The binder covered a surface of the Deinococcus oxidized purine nucleoside triphosphate hydrolase where strands and loops presented aromatic and aliphatic side chains among charged ones. The starting design, a 77-residue minibinder, lay against it mainly through its first and fourth helices.

Target sequence: MKRCAVLLPTDGKRVLLGLKKRGFGQGKIVELGGKIEPGESPDDTARRELHEESNLQALDTHAAGEVIFEFSARPDLNLHVFVFVTHRWEGVPCESDEIAPEWFETAALPYARMWADAPHWLPQVLRGEQVKYRFVFADDGETIAQITLLEEHAH

Starting binder sequence: GNYASAALQLEGDGDPEFQKQYDKYEKVMKKRFKEKGYKSADQISDEELQRLAKENNIKFDKMELRIFAKDIHQQMQ

Computed backbone of the complex, before any changes:
């Protein structure tokens, strides 16, 4: 299963997201993050990707949960996303070749410009809640066949 | 519904061959949408998407062709 991490800089009123500048998803507002590289923890990835995409160096990170996407027709696309929040950072947001960082008000998130998964988990994370969801998709890759709330205390 | 879209975006980022295929498909589909003037990407059939891909040596599967076509059409609006 492919593994990714995202890091959300927020002060409770605003959150830093990114405008995708080119390729698939151009024009969408996305969370800042990317694929976990060999030898990285999810926290390592979250910090590295935030810096690469926005110039920010996170001074703290808080695990905010996990989202699992499973695709019956394309199990090679199965994705495990580790979600982090930072409340403290250094630097000023700076545009990269792929992403233009933007601040958004947490009370008015631009869901019409985002991928459709964000409304299912992003509000909880920004309220300081943990998210643990598993989505299973049907053969068309769009129809949700199953949603499972994962237990925090699996034992 | 577009959880597959988020997964495909993450798969494609940092993969030069995926990006090359996507750029080729984007050019083909922008031309086709301009020629036909479709108001929605749903107006082009899966059979036509597969035919266009085959004619242009694009290796995406049926799901990828549809999801990318929707994204490209939306970008043109």
């Amino acid at each position: 299963m492919k593994r990714c991490a995202v890091l959300l800089p927020t002060d409770g009123k605003r959150v830093l997201l990114g405008l995708k500048k080119r390729g698939f998803g151009q024009g969408k507002i996305v969370e800042l993050g990317g694929k976990i590289e060999p030898g990285e923890s999810p926290d390592d990835t979250a910090r590295r990707e935030l810096h690469e995409e926005s110039n920010l160096q996170a001074l703290d990170t808080h695990a905010a949960g996990e989202v699992i996407f499973e695709f019956s027709a394309r199990p090679d696309l199965n994705l495990h996303v580790f979600v982090f929040v930072t409340h403290r950072w250094e630097g000023v947001p700076c545009e990269s070749d792929e992403i233009a960082p933007e601040w958004f008000e947490t009370a008015a998130l631009p869901y019409a410009r985002m991928w459709a998964d964000a409304p299912h988990w992003l509000p909880q994370v920004l309220r300081g809640e943990q998210v643990k969801y598993r989505f299973v998709f049907a053969d068309d890759g769009e129809t949700i066949a199953q949603i499972t709330l994962l237990e925090e205390h699996a034992h | 519904g577009n959880y597959a879209s988020a997964a495909l975006q993450l798969e494609g980022d940092g993969d030069p061959e995926f990006q090359k295929q996507y750029d080729k498909y984007e050019k083909v589909m922008k031309k086709r949408f301009k020629e036909k003037g479709y108001k929605s990407a749903d107006q082009i059939s899966d059979e036509e998407l597969q035919r266009l891909a085959k004619e242009n040596n694009i290796k995406f599967d049926k799901m990828e062709l549809r999801i990318f076509a929707k994204d490209i059409h939306q970008q043109m609006q």

All structures and outcomes were computed, and none was measured in an experiment. Each candidate carried mutations in the binder and was compared with the template, the best design up to that point.

## Candidate 1: D13E and F68I

Should D13E and F68I be adopted, the prediction ran, the target would be held about as tightly. Lengthening binder Asp13, in the first helix, exchanged its salt bridge with target Lys20 for a backbone hydrogen bond to Lys35. In the binder's fourth helix, Ile68 rested on target Phe24 as Phe68 had, suggesting that an aliphatic group could also serve there. The template was unchanged.

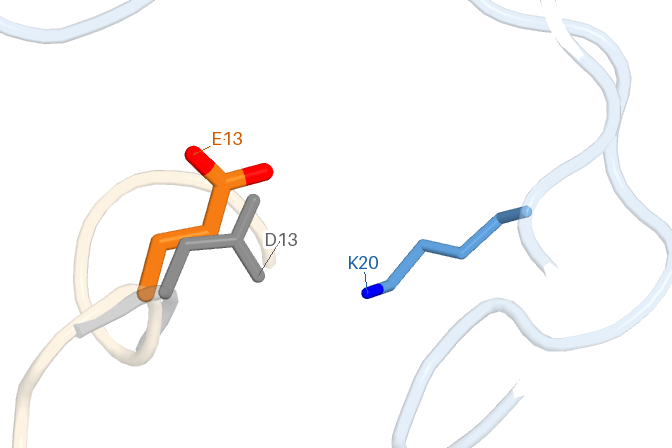
D13E beside target Lys20, with the old side chain gray, the new one orange and target residues blue. Each close-up shows one of several predicted models, with close polar atoms joined by dashes; the text follows the consensus of the predictions, so the two can differ.

## Candidate 2: Y3V

The modelled effect of Y3V was to leave affinity about the same. Binder Tyr3, in the first helix, had lain against target Phe69, Ala116, Asp117, His120, Phe137 and Ile144, with a hydrogen bond to His120. The smaller valine retained only Ala116 and Phe137, so the ring's wider reach appeared dispensable. The mutation was not kept.

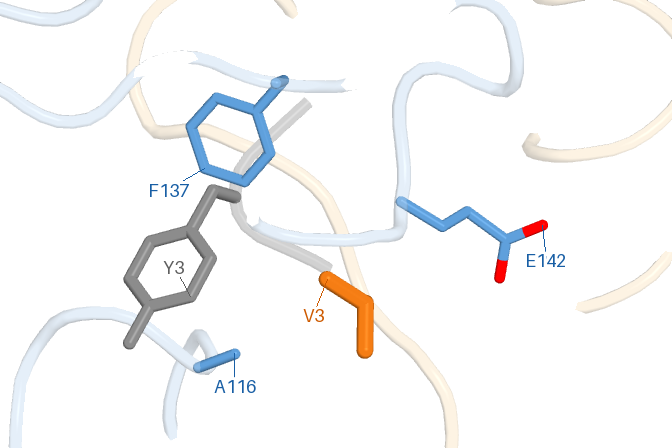
Y3V with target Ala116, Phe137 and Glu142, the old binder laid onto the new pose.

## Candidate 3: A6Q and Y22D

The A6Q and Y22D variant, set against the template, was a weaker predicted binder. Binder Ala6 had fitted against target Trp115, whereas glutamine only grazed Glu31. In the second helix, binder Tyr22 had covered target Gly23 and Phe24, which aspartate scarcely reached. The binder shifted, and either loss of nonpolar contact could have been responsible. Both mutations were discarded.

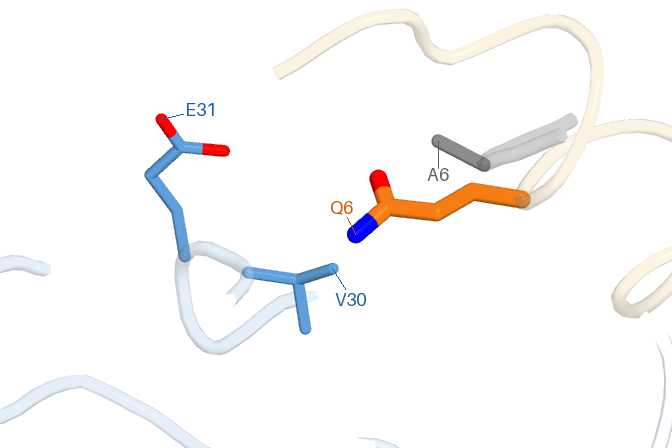
A6Q with target Val30 and Glu31, the old binder laid onto the new pose.

## Candidate 4: A4S and Q9F

With A4S and Q9F, the binder was expected to bind much as before. Binder Ala4 had touched target Phe71 and Gly141, but in a shifted pose serine met Phe137. Binder Gln9 had contacted target Phe24 and hydrogen-bonded to Trp115, while its replacement leaned on Lys20. These first-helix contacts were rearranged without evident profit, and the template stood.

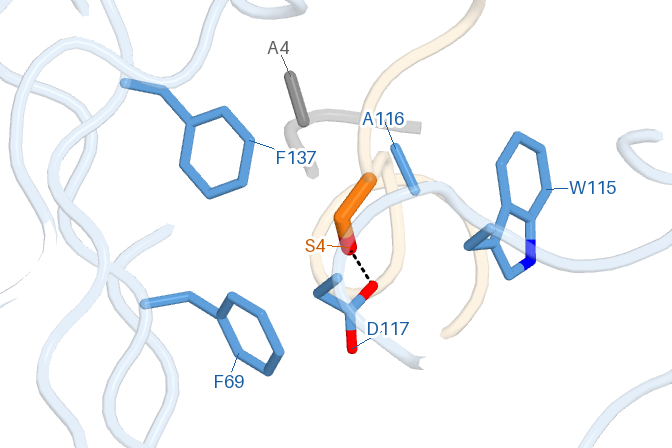
A4S with target Phe69, Trp115, Ala116, Asp117 and Phe137, the old binder laid onto the new pose.

## Candidate 5: Y3S

Y3S likely left complex formation about as favorable. Small, polar serine gave up the packing and hydrogen bond of binder Tyr3, merely brushing target residues such as Phe71, Trp115 and Phe137. The contacts did not explain why so extensive a loss cost so little. Tyrosine stayed.

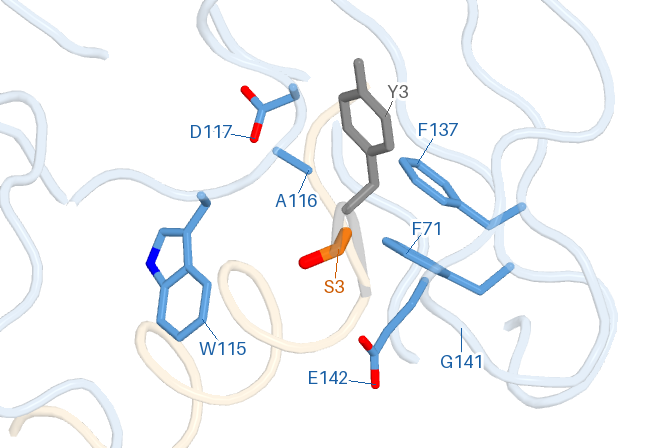
Y3S with target Phe71, Trp115, Phe137 and their neighbors.

## Candidate 6: Y3L

Were Y3L adopted, the target was predicted to be held about equally tightly. Leucine preserved much of binder Tyr3's packing, meeting target Phe69, Ala116, Asp117, Phe135 and Phe137, but could not hydrogen-bond to His120. It suited this largely nonpolar pocket without outperforming serine's draw with the template, and was not kept.

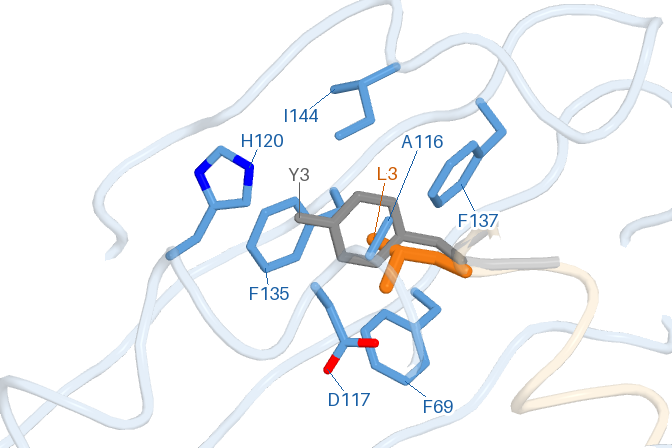
Y3L among target residues including Phe69, His120, Phe135 and Phe137.

## Candidate 7: E26K and F68W

Together, E26K and F68W lowered the computed affinity. Binder Glu26, in the second helix, had only skimmed target Gln26, while binder Phe68 had rested on target Phe24. The candidate could not be placed reliably, so its new contacts were unknown. Tryptophan may have been too bulky, but the charge reversal could also have been at fault. Neither was retained.

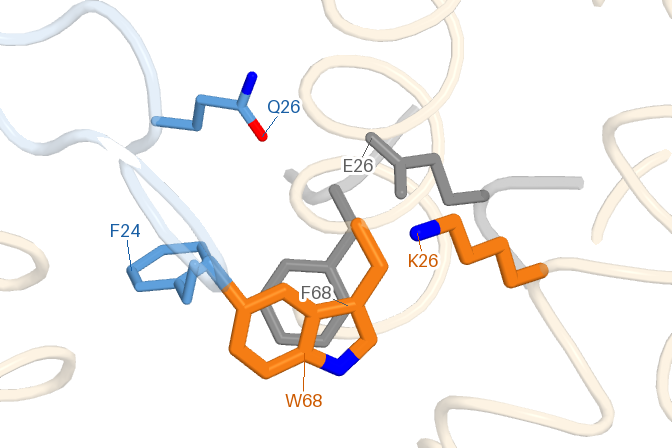
F68W and E26K with target Phe24 and Gln26.

## Candidate 8: Y3A

The Y3A variant was modelled as roughly equivalent to the template. Alanine lost binder Tyr3's hydrogen bond to target His120 but still met Phe69 and Phe137, and added Phe71. With valine, serine and leucine also tolerated, this position appeared to contribute less than its contacts implied. The template remained.

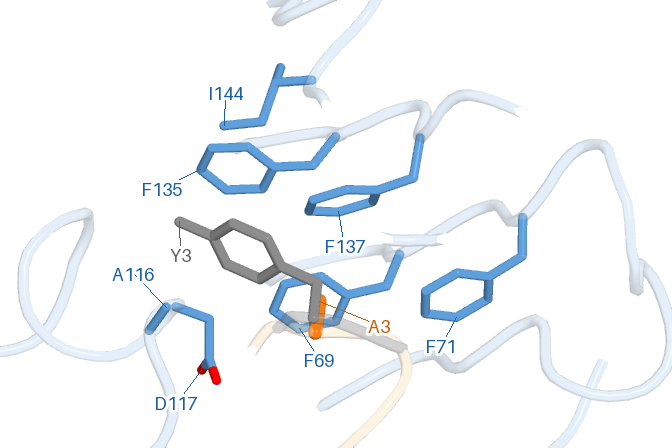
Y3A among target residues including Phe69, Phe71 and Phe137.

## Candidate 9: Q9F

Carrying Q9F alone, the binder was predicted to bind about as readily as before. Binder Gln9's hydrogen bond to target Trp115 gave way to a ring set against Lys20, Phe24 and Trp115. The added nonpolar contact may have offset the lost polar one. The mutation was not adopted.

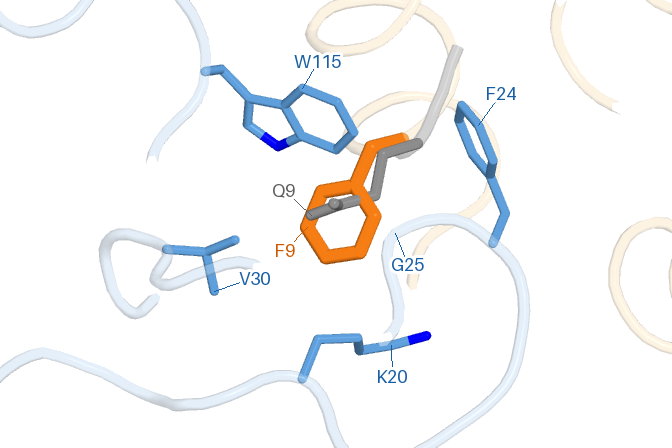
Q9F with target Lys20, Phe24, Gly25, Val30 and Trp115.

## Candidate 10: D61V and E64A

D61V with E64A likely disfavored complex formation. Binder Asp61, in a loop, and Glu64, in the fourth helix, had both formed salt bridges with target Arg74. Neither replacement could pair with that charge, and no dependable pose emerged. The acids may have helped position the binder, and both stayed.

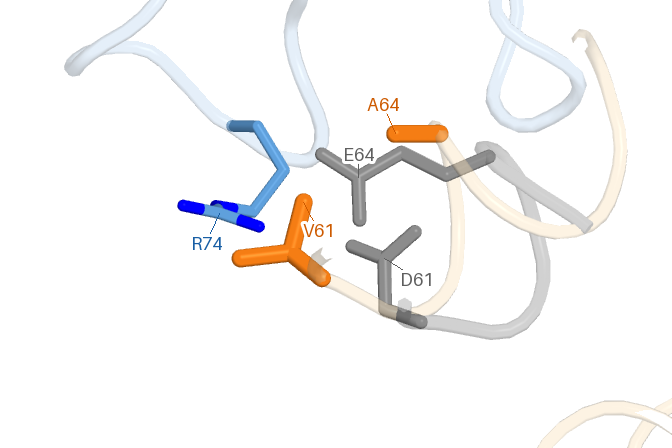
D61V and E64A with target Arg74.

## Candidate 11: E11V

Should E11V be adopted, the calculation indicated, the target would be held far more tightly. Binder Glu11, in the first helix, had touched target Leu77 and made a salt bridge with Lys2 and a backbone hydrogen bond to Lys35, but it also lay close to negatively charged Asp76. Valine packed against target Lys2 and Leu79, while binder Ala7 gained contact with target Phe69 and Leu79. Relief of repulsion and better nonpolar packing plausibly outweighed the lost polar bonds, including that of binder Tyr3 to target His120. This candidate became the template.

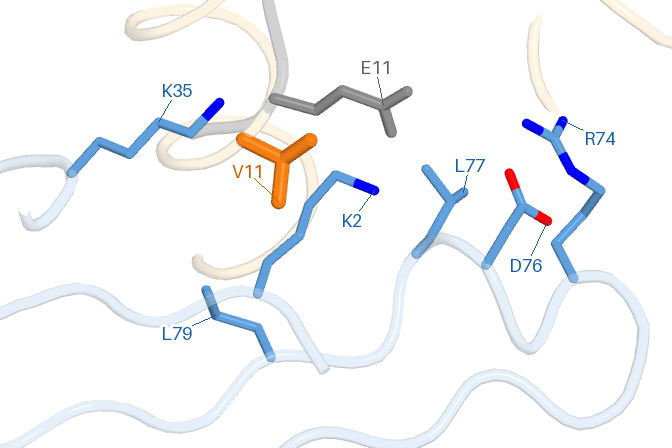
E11V with target Lys2, Lys35, Arg74, Asp76, Leu77 and Leu79.

## Candidate 12: D61S and K70E

The effect of D61S and K70E was a large drop in predicted affinity. Serine lost binder Asp61's salt bridge and hardly reached target Arg74. In the fourth helix, binder Lys70 had paired with target Glu142, so glutamate turned an attraction into a meeting of like charges. Both changes were plausible causes, and both were discarded.

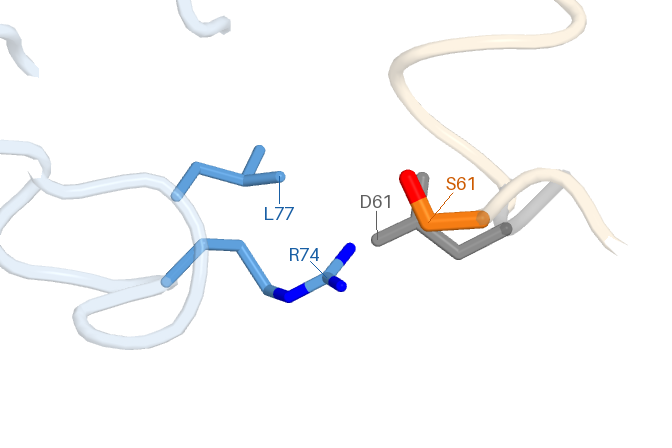
D61S with target Arg74 and Leu77, the old binder laid onto the new pose.

## Candidate 13: N2Q and L8I

The N2Q and L8I variant, set against the template, was a stronger predicted binder. Binder Asn2, in the opening loop, had hydrogen-bonded to target Lys28, whereas glutamine only brushed Glu142. Binder Ile8 kept leucine's contacts with target Phe24 and Leu77 and added Phe71. The branched side chain may have fitted this nonpolar patch better, though neither mutation was tried alone. Both entered the template.

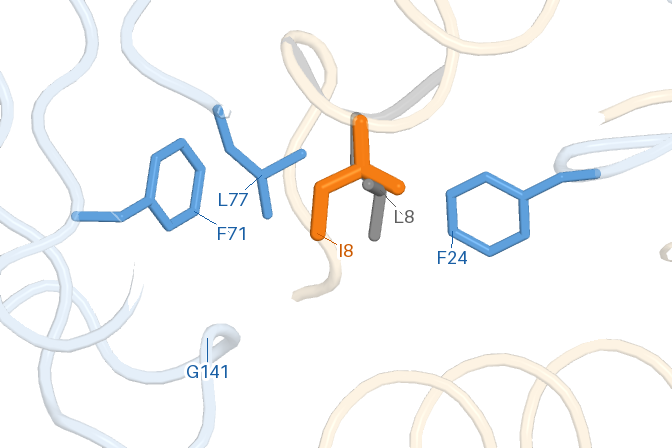
L8I with target Phe24, Phe71, Leu77 and Gly141.

## Candidate 14: E64V

With E64V, the binder was expected to bind less readily. Binder Glu64's salt bridge with target Arg74 was replaced by a glancing contact. This single mutation supported the inference from candidate 10 that the arginine was best met by an acid. Glutamate was retained.

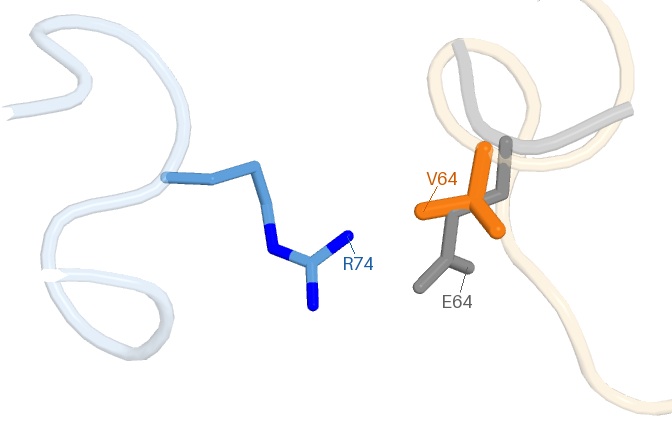
E64V with target Arg74.

## Candidate 15: S5Q and L10M

S5Q with L10M likely favored complex formation. In the first helix, binder Ser5 had touched target Phe71 and Phe137, while glutamine lay against Phe24 and Trp115. Binder Leu10 had met target Leu79, and flexible methionine reached Cys4 and Val81 as well. Binder Gln2 also gained hydrogen bonds to target Lys28 and the Ala116 backbone. Fuller packing may have helped, but the contributions could not be separated. Both mutations joined the template.

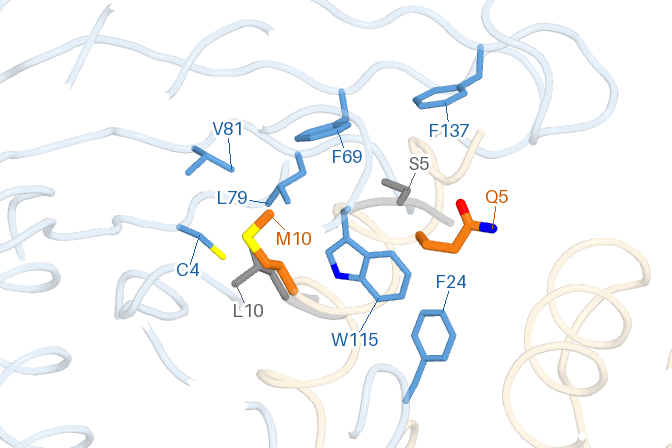
S5Q and L10M among target residues including Cys4, Phe24, Leu79, Val81 and Trp115.

## Candidate 16: Q2F and Q5Y

Were Q2F and Q5Y adopted, the target was predicted to be held far more weakly. Phenylalanine lost binder Gln2's hydrogen bonds and its contact with target Trp115, only grazing Asp117 and Gly141. Tyrosine made no lasting contact where binder Gln5 had met target Phe24 and Trp115. The pose shifted, perhaps because one or both rings could not be accommodated. Neither was kept.

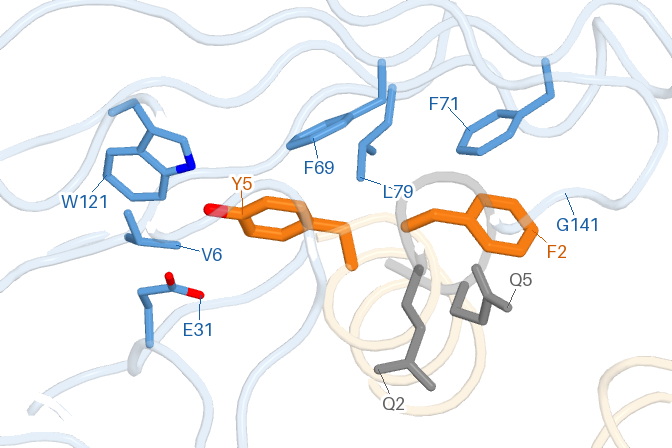
Q2F and Q5Y with target residues including Phe69, Phe71, Leu79 and Trp121, the old binder laid onto the new pose.

## What the predictions favored

The best design was candidate 15, carrying N2Q, S5Q, L8I, L10M and E11V. Its interface was modelled with confidence, and its predicted binding was far better than that of the starting design.

Final binder sequence: GQYAQAAIQMVGDGDPEFQKQYDKYEKVMKKRFKEKGYKSADQISDEELQRLAKENNIKFDKMELRIFAKDIHQQMQ

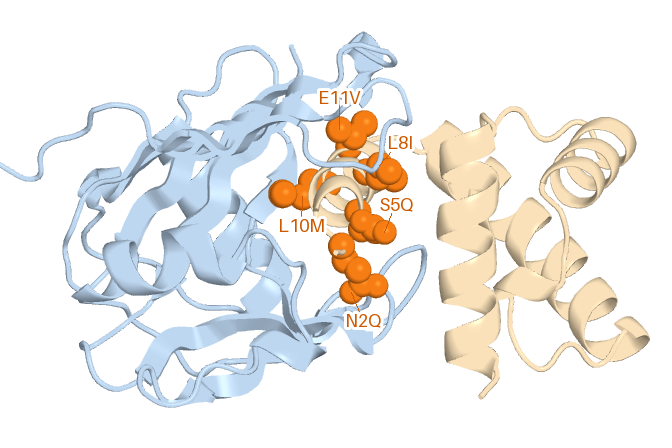
The final complex, with the target pale blue, the binder pale orange and side chains that differ from the start as orange spheres.

The predictions favored a first helix with a nonpolar face. Binder Ile8, Met10 and Val11 covered target Phe24, Cys4, Leu77, Leu79 and Val81, with Val11 the only gain traced to a single mutation. Small binder Ala6 and Ala7 sat against the target's aromatic residues, and glutamines at positions 2 and 5 were preferred to a pair of rings. Binder positions 3 and 9 tolerated the substitutions tried.

Outside that helix, the models favored binder acids at 61 and 64 facing target Arg74, most clearly at 64, and retained binder Tyr22 and Phe68 over target Phe24. They argued against an acid at binder position 11, near target Asp76. On the less certain evidence of paired mutations, they also disfavored acids at binder positions 22 and 70, glutamine at 6, lysine at 26 and tryptophan at 68.